A site that mixes exposed hydrocarbon with positive charge poses two chemical problems at once. A binder must cover the nonpolar surface, yet leave the neighboring lysines and arginines either in water or beside a suitable partner. The bacterial ribonuclease P protein component, part of the enzyme that trims precursor tRNA, presents such a site to a 63-residue minibinder.

Target sequence: MAEFGFPKTSRLLNAADYKAVFSNAQFKVSCRHFLVLANCNSRSSARLGLVIAKKNVALAVQRNRIKRQLRSTFRHNRELLDKLDLVVLARKDAHTLDNKELKETIDSLWQDLHGKMKRAAAESQGDR

Starting binder: QEEEEEDDDDEDDRREIKRIRFLILLKMAKKSGNPEAYMELMEYAKRNGMHIDPDDIEDIEID

Co-folded model of the target and the binder:
């Protein structure tokens, strides 16, 4: 049907996808407003799952704004996030961040995650 | 002892992850029409001392 800006190839699609990330998460990054879990995948690209509780962000317009920022920053950082399955949980009051703050916060989380990935890869190669 | 106690933020994260995992899996089992998986998840959560309010399942958006 419609897959505008967030195609199925970039999304976690079913319970098994989410269960795999939660059960086997190789990486975790977090801040006051977001928690990110990630696991390596064997696919051609990164995939994203978004979880927002209405108790944490009551207004639908704000939940949709946060989702748009998450998807946008994800798209712009695909190389950085290569081959990860990611679940992002929005925490209480995430909507108090404006669009600039959201972008900066989420970009920083992506950078932290990438740094953890690089350190893990270097250690597994045995030359460190 | 004091250095060990300063890592309580990771414990809070672990507790949050554990709870939201059940809510996500429960919501997805309900949407897929898999009552056996739903009931198994509810039973497992109960055995682990976690009270799941059905309203919390409906409260989350998964996208």
């Amino acid at each position: 049907m419609a897959e505008f800006g967030f195609p199925k190839t970039s999304r976690l699609l079913n319970a098994a996808d989410y269960k795999a990330v939660f059960s086997n998460a190789q990486f975790k990054v977090s801040c006051r407003h977001f928690l990110v879990l990630a696991n390596c995948n064997s696919r051609s690209s990164a995939r994203l799952g978004l979880v927002i509780a209405k108790k944490n962000v009551a207004l639908a317009v704000q939940r949709n704004r946060i989702k748009r920022q998450l998807r946008s920053t994800f798209r712009h950082n695909r190389e950085l996030l290569d081959k990860l399955d990611l679940v992002v949980l929005a925490r209480k009051d995430a909507h108090t961040l404006d669009n600039k703050e959201l972008k900066e916060t989420i970009d920083s989380l992506w950078q932290d995650l990438h740094g953890k990935m690089k350190r893990a890869a270097a250690e597994s190669q045995g030359d460190r | 002892q004091e250095e060990e106690e300063e890592d309580d933020d990771d414990e809070d994260d672990r507790r949050e992850i554990k709870r939201i995992r059940f809510l996500i899996l429960l919501k997805m089992a309900k949407k897929s029409g898999n009552p056996e998986a739903y009931m198994e998840l509810m039973e497992y959560a109960k055995r682990n001392g976690m009270h799941i309010d059905p309203d919390d399942i409906e409260d989350i958006e998964i996208d």

The binder's first helix lies across target Y18, F22, L35, L37, V51 and L89, with its acidic end near target K28 and R91. Its terminal strand pairs with target L50 to K54, near target K55, R63, K67 and R71. Every structure here is a computed model, and every gain, loss or tie is an estimate rather than a measurement. Each variant is made from, and compared with, the working design, the best so far. Mutation positions always refer to the binder.

## The terminal aspartate

With D to L at position 63, the variant ranks lower. The aspartate ends the binder's strand and forms salt bridges with target K67 and R71. Leucine keeps the backbone hydrogen bond to target L50 and lies against target F6, L50, K67 and R71, but it cannot pair with a charge. The added nonpolar contact apparently does not repay the lost salt bridges, and the aspartate stays.

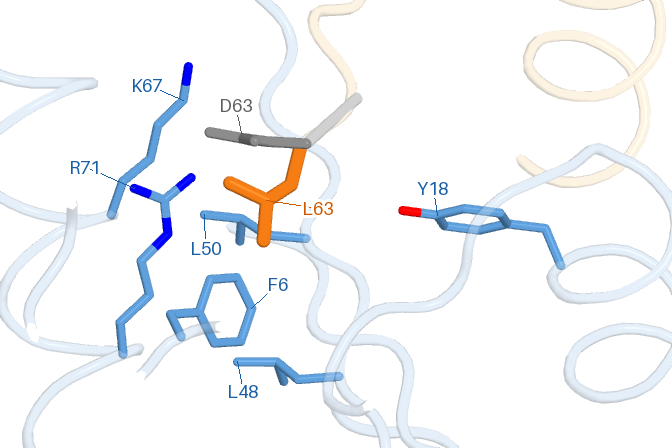
D to L at position 63 near target F6, L50, K67 and R71, with the old side chain gray, the new one orange and target residues blue. These views use one predicted model apiece and draw its polar contacts as dashes; the text counts only contacts that most of the models share.

## Positions 25 and 62

L to M at position 25 and I to L at position 62 together rank lower. On the helix, methionine touches target K19 as leucine did. On the strand, L62 keeps target Y18 and adds V51. However, binder I24 loses target V51 and binder M28 loses Y18, suggesting that even conservative exchanges can disturb neighboring packing. Neither is kept.

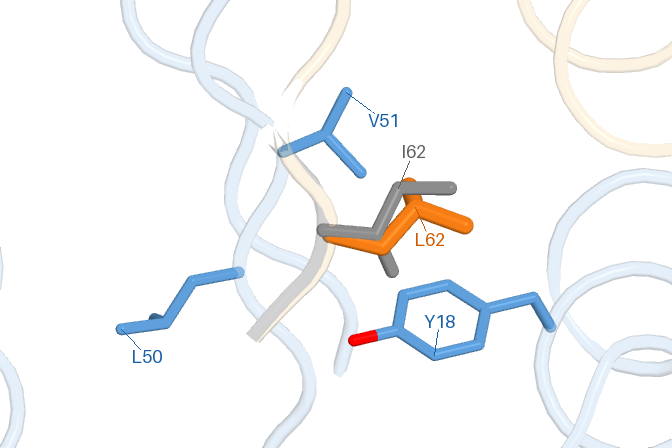
I to L at position 62, beside target Y18, L50 and V51.

## A charge on the third helix

The mutation D to N at position 56 ranks far lower and is discarded. Aspartate forms a salt bridge with target K55. Asparagine has nearly the same shape without the charge, and the resulting complex cannot be modelled reliably. Lost attraction is a plausible cause, though one salt bridge hardly explains so large an effect.

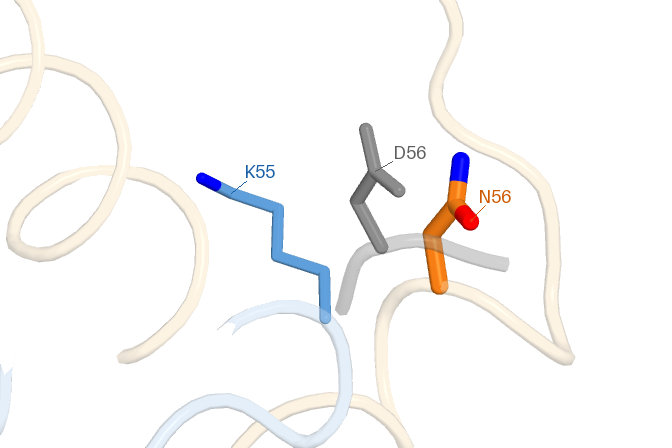
D to N at position 56, with target K55.

## Helix and strand together

This variant combines I to F at position 17, I to L at 24, I to V at 60 and E to G at 61, and ranks lower. The binder shifts on the target. F17 exchanges target L35 for L89, L24 leaves target F22 and V51, and V60 moves from target A53 to V51. Glycine gives up the salt bridges to target R63 and K67, and its backbone pairs with target L50 instead of I52. The strand seems to have slipped, but no single mutation can be blamed, and all are dropped.

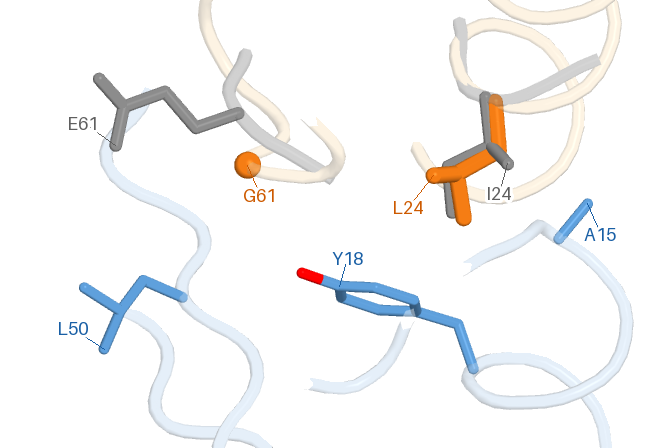
E to G at position 61 and I to L at 24 near target A15, Y18 and L50, with the old binder laid onto the new pose.

## An amide at position 25

After L to Q at position 25, the ranking is about the same. Leucine rests against target K19, whereas glutamine touches target A15 and hydrogen-bonds to its backbone. The position appears to accept either kind of contact. The working design retains leucine.

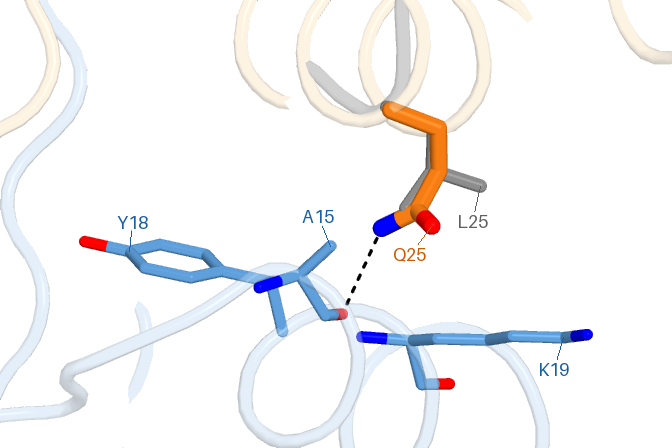
L to Q at position 25, among target A15, Y18 and K19.

## Positions 13, 24, 25 and 61

The ranking is far lower for D to G at position 13, I to A at 24, L to R at 25 and E to L at 61. No dependable binding arrangement emerges, so only the old contacts offer clues. The variant removes the carboxylates that pair with target K28, R91, R63 and K67, trims a side chain covering target Y18, F22 and V51, and puts a positive charge where leucine met target K19. Any of these could contribute, and none is retained.

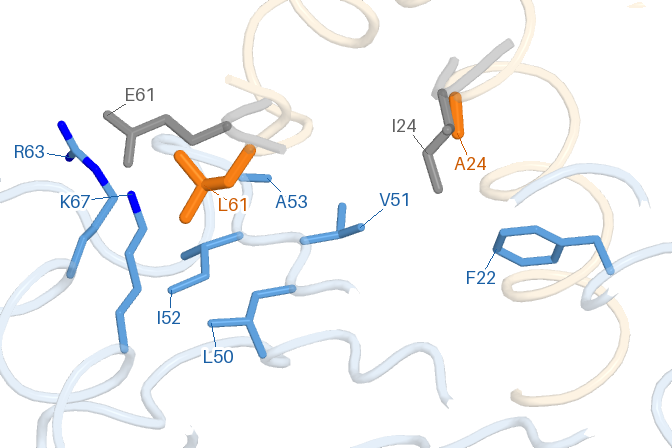
E to L at position 61 and I to A at 24 near target F22, V51, R63 and K67, with the variant laid onto the earlier design's pose.

## Positions 10, 21, 61 and 63

Combining D to T at position 10, R to F at 21, E to Q at 61 and D to V at 63 gives a lower rank. F21 keeps target F22 and adds K19, and the strand preserves its backbone bonds to target I52 and L50. Yet the salt bridges from the replaced acids to target K28, R63, K67 and R71 disappear, with Q61 offering only a hydrogen bond to R63. Backbone pairing seems not to compensate for lost charge pairing, and the set is dropped.

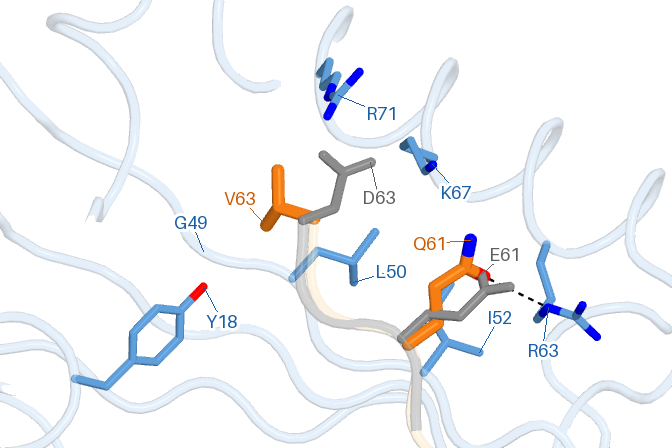
D to V at position 63 and E to Q at 61, beside target L50, I52, R63, K67 and R71.

## Positions 13, 56, 61 and 62

D to E at position 13, D to N at 56, E to I at 61 and I to V at 62 rank far lower as a group, with no trustworthy placement on the target. The variant lengthens the acid facing target K28 and R91, removes those facing K55, R63 and K67, and shortens the side chain on Y18. Since N56 alone has a similar outcome, little can be learned about the other mutations. All are discarded.

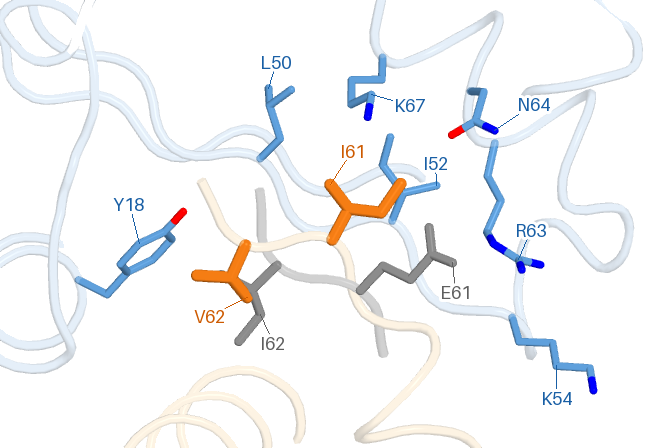
E to I at position 61 and I to V at 62, near target Y18, I52, R63 and K67.

## The arginine at position 21

Changing R to V at position 21 lowers the rank. Both side chains touch target F22, but the variant loses the hydrogen bond from binder D13 to target S30 and the contact of binder D59 with target K55. Valine is short, branched near the backbone and less favorable in helices, which may subtly alter how this helix sits. Arginine remains.

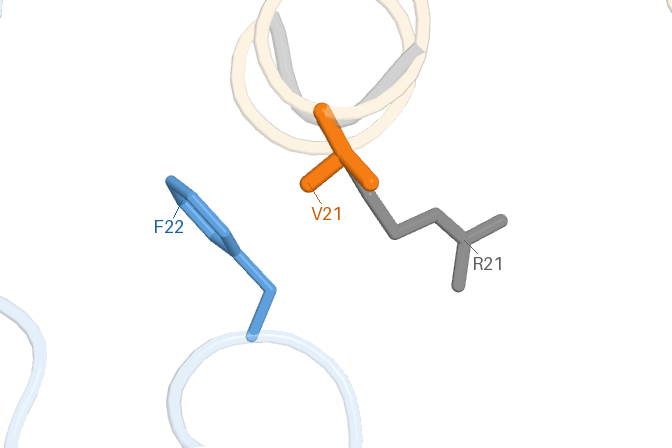
R to V at position 21, with target F22.

## The isoleucine at position 20

With I to A at position 20, the variant ranks higher. Isoleucine contacts target F22, V51 and L89, while alanine reaches F22 and L89 but not V51. The contacts alone do not explain the gain. A methyl group may fit this space with less crowding, and alanine also favors helix formation. A20 enters the working design.

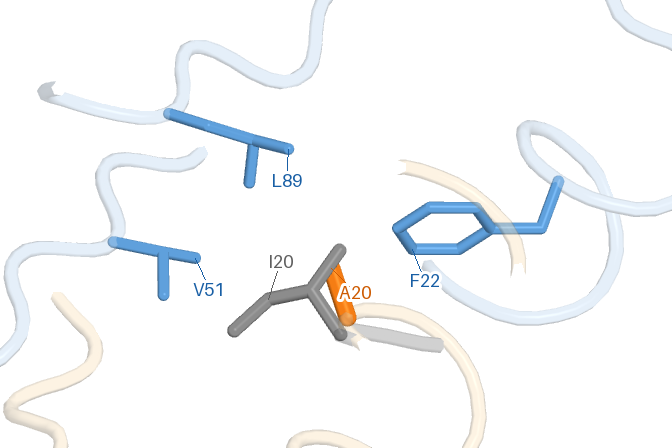
I to A at position 20, facing target F22, V51 and L89.

## Positions 10, 17, 61 and 63

A variant carrying D to G at position 10, I to L at 17, E to K at 61 and D to Y at 63 ranks far lower. G10 loses target K28, and L17 trades target F22 for L89. The binder moves, its strand abandoning the bonds to target I52 and L50, and Y63 ends up by target K8, T9 and L13. Repulsion between the new lysine and target R63 and K67 may contribute. The working design is unchanged.

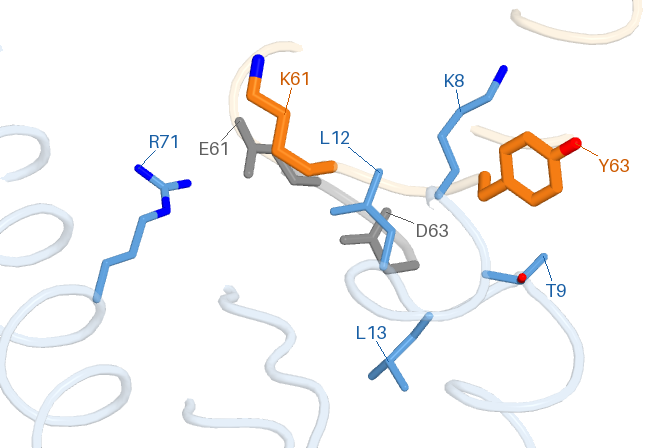
D to Y at position 63 and E to K at 61 near target K8, T9, L13 and R71, with the old binder laid onto the new pose.

## Positions 24, 58, 62 and 63

I to L at position 24, E to K at 58, P in place of I at 62 and D to S at 63 together rank far lower. In a shifted arrangement, L24 gains target A15 and K19 but loses V51, and K58 has no lasting contact. P62 only grazes target Y18, while S63 has neither the bond to target L50 nor the salt bridges. Proline lacks a backbone NH and suits strands poorly, so it may help unseat this end. None is carried forward.

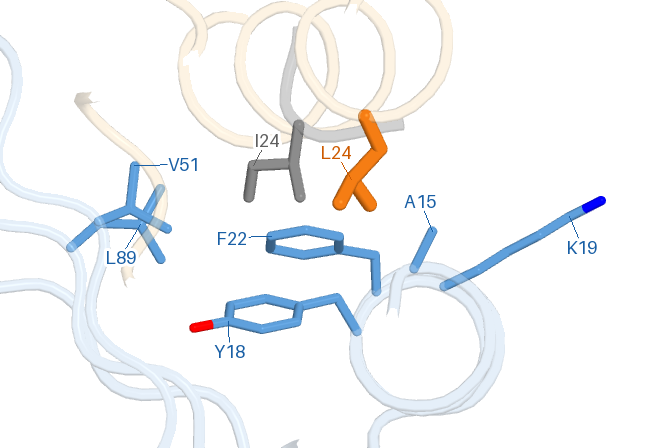
I to L at position 24, among target A15, Y18, K19, F22 and V51.

## Larger side chains

The rank is lower with D to Y at position 10, M to Y at 28, I to R at 60 and E to W at 61. Y28 adds target L13 to methionine's contacts with N14, A15 and Y18, but Y10 loses target K28. The binder shifts: R60 leaves target A53, and W61 lies on target L50 and V51 without glutamate's salt bridges or its bond to I52. Extra bulk seems a poor substitute for these polar interactions, and the variant is set aside.

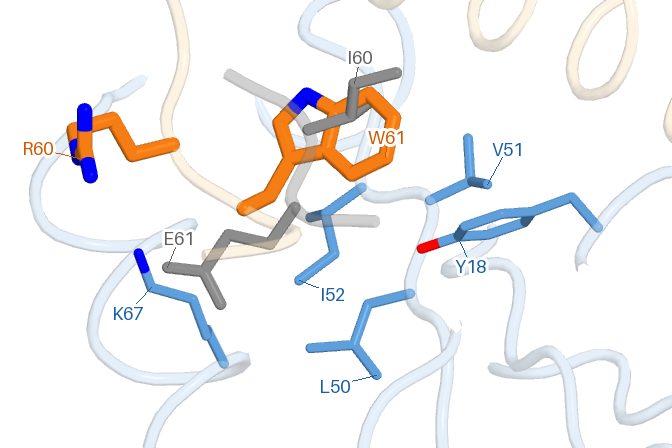
E to W at position 61 and I to R at 60 near target L50, V51, I52 and K67, with the old binder laid onto the new pose.

## The acids of the first helix

D to N at position 13 with E to A at 16 ranks lower. The original acids both pair with target R91, and D13 also pairs with target K28. Asparagine hydrogen-bonds to target S30 and R91, while alanine merely brushes target L35. This basic patch appears to prefer charged partners, although the two contributions cannot be separated. Both acids stay.

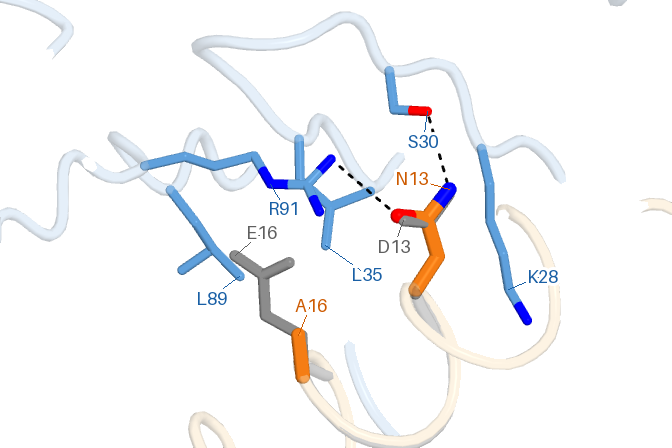
D to N at position 13 and E to A at 16, near target K28, S30, L35 and R91.

## Nonpolar exchanges

Together, I to V at position 17, M to F at 28, I to L at 60 and I to V at 62 rank far lower. F28 adds target L13 and L60 adds target V51, but V17 loses target L35 and V62 scarcely reaches target Y18. Binder D59 also loses its backbone pairing with target K54, though new salt bridges form nearby. Looser packing may matter, but the contacts do not clearly account for the size of the fall. The set is dropped.

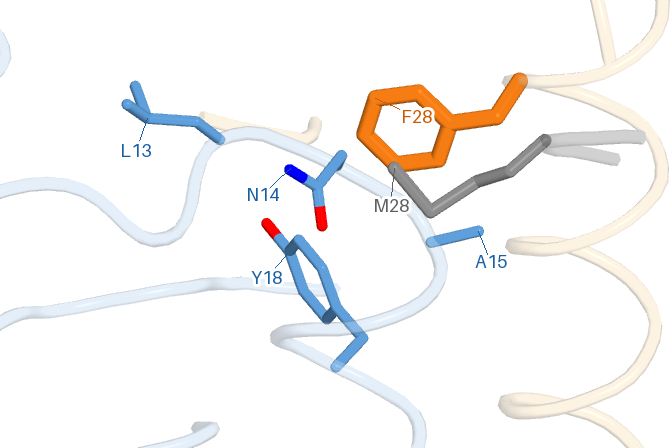
M to F at position 28, beside target L13, N14, A15 and Y18.

## Positions 10, 20, 62 and 63

D to W at position 10, A to I at 20, I to L at 62 and D to V at 63 yield a far lower rank, and the binder's placement is uncertain. The variant removes acids that paired with target K28, K67 and R71, reshapes the side chain on target Y18, and reverses the favorable trimming opposite target F22 and L89. These costs may accumulate. Nothing is kept.

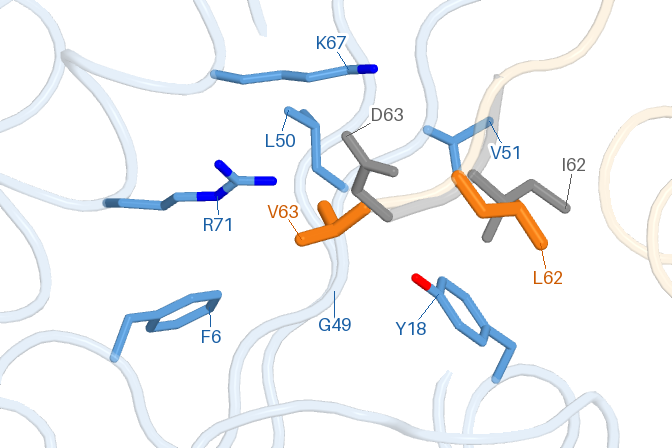
D to V at position 63 and I to L at 62, near target Y18, L50, K67 and R71.

## Positions 4, 8, 21 and 44

This variant has E to L at position 4, D to F at 8, R to M at 21 and Y to M at 44, and it ranks higher. Only position 21 makes steady contact with the target, touching F22 before and after. Methionine, unlike valine, preserves a long, flexible chain, and it sheds a positive charge near a basic surface. That could help, but the loop and second-helix mutations may also contribute indirectly. All four join the working design, although binder D63 loses its salt bridge to target K67.

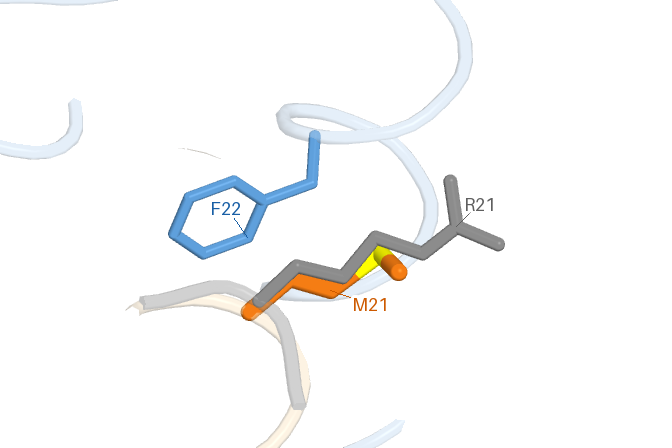
R to M at position 21, with target F22.

## Positions 16, 24, 58 and 61

With E to R at position 16, I to W at 24, E to D at 58 and E to D at 61, the design ranks far lower. R16 puts a like charge beside target R91, W24 exchanges target V51 for G49, and D58 loses a faint contact with target K54. In the shifted complex, D61 pairs with target L50 and R71 instead of I52, R63 and K67, and binder M28 and I62 both leave target Y18. Repulsion, bulk and shorter reach are all possible causes. The variant is discarded.

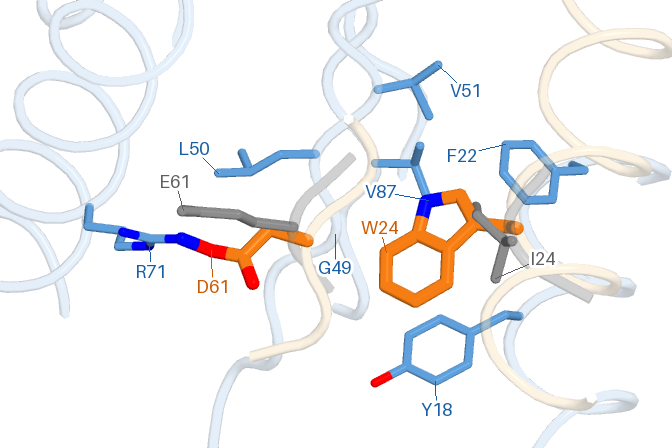
E to D at position 61 and I to W at 24 near target Y18, F22, L50 and R71, with the old binder laid onto the new pose.

## Positions 24 and 28

I to V at position 24 and M to F at 28 rank higher, and both are kept. The partners are unchanged: V24 touches target Y18, F22 and V51, and F28 touches target N14, A15 and Y18. A smaller side chain one helical turn from a rigid ring may fit better around Y18. Neither mutation is tested alone, and F28 also appeared in a much lower-ranked combination, so its value may depend on its neighbors.

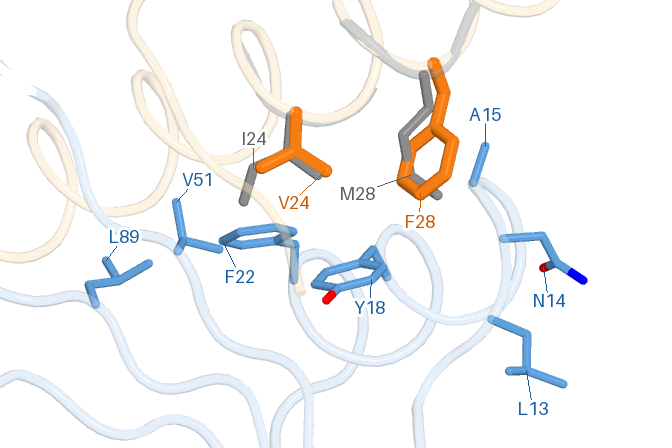
M to F at position 28 and I to V at 24, around target A15, Y18, F22 and V51.

## What the target asks of a binder

This last variant is the best overall, ranking far higher than the start, with a confidently predicted interface. It carries L4, F8, A20, M21, V24, F28 and M44.

Final binder: QEELEEDFDDEDDRREIKRAMFLVLLKFAKKSGNPEAYMELMEMAKRNGMHIDPDDIEDIEID

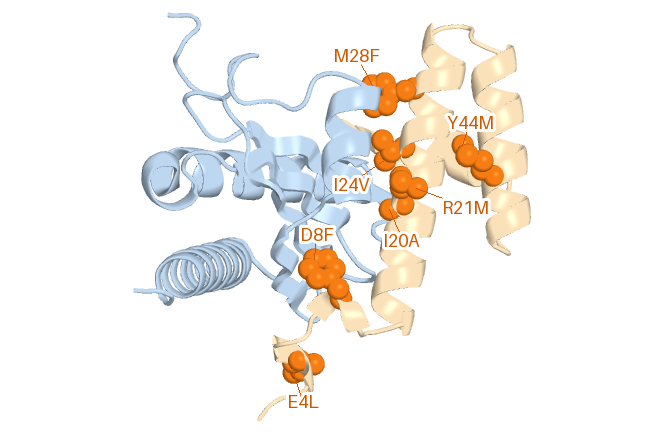
The final complex, with the target pale blue, the binder pale orange and side chains that differ from the start shown as orange spheres.

The predictions favor a nonpolar helix face with closely matched side-chain sizes. Binder I17 covers target L35 and L37, a small A20 faces F22 and L89, and a flexible M21 rests on F22. Binder V24 and F28, together with the strand's I62, gather around target Y18, while I60 covers V51 and A53. Position 25 accepts leucine or glutamine.

Around this core, they favor acids opposite the target's positive charges: binder D13 and E16 for K28 and R91, E61 for R63 and K67, and D63 for R71. Binder D56 is also worth preserving, although its salt bridge is absent from the final model. The backbones of binder D59, E61 and D63 should stay paired with target K54, I52 and L50. The computed rankings argue against neutralizing or reversing these acids, placing branched side chains like isoleucine at 20 or valine at 21, and adopting combinations that move the strand out of register.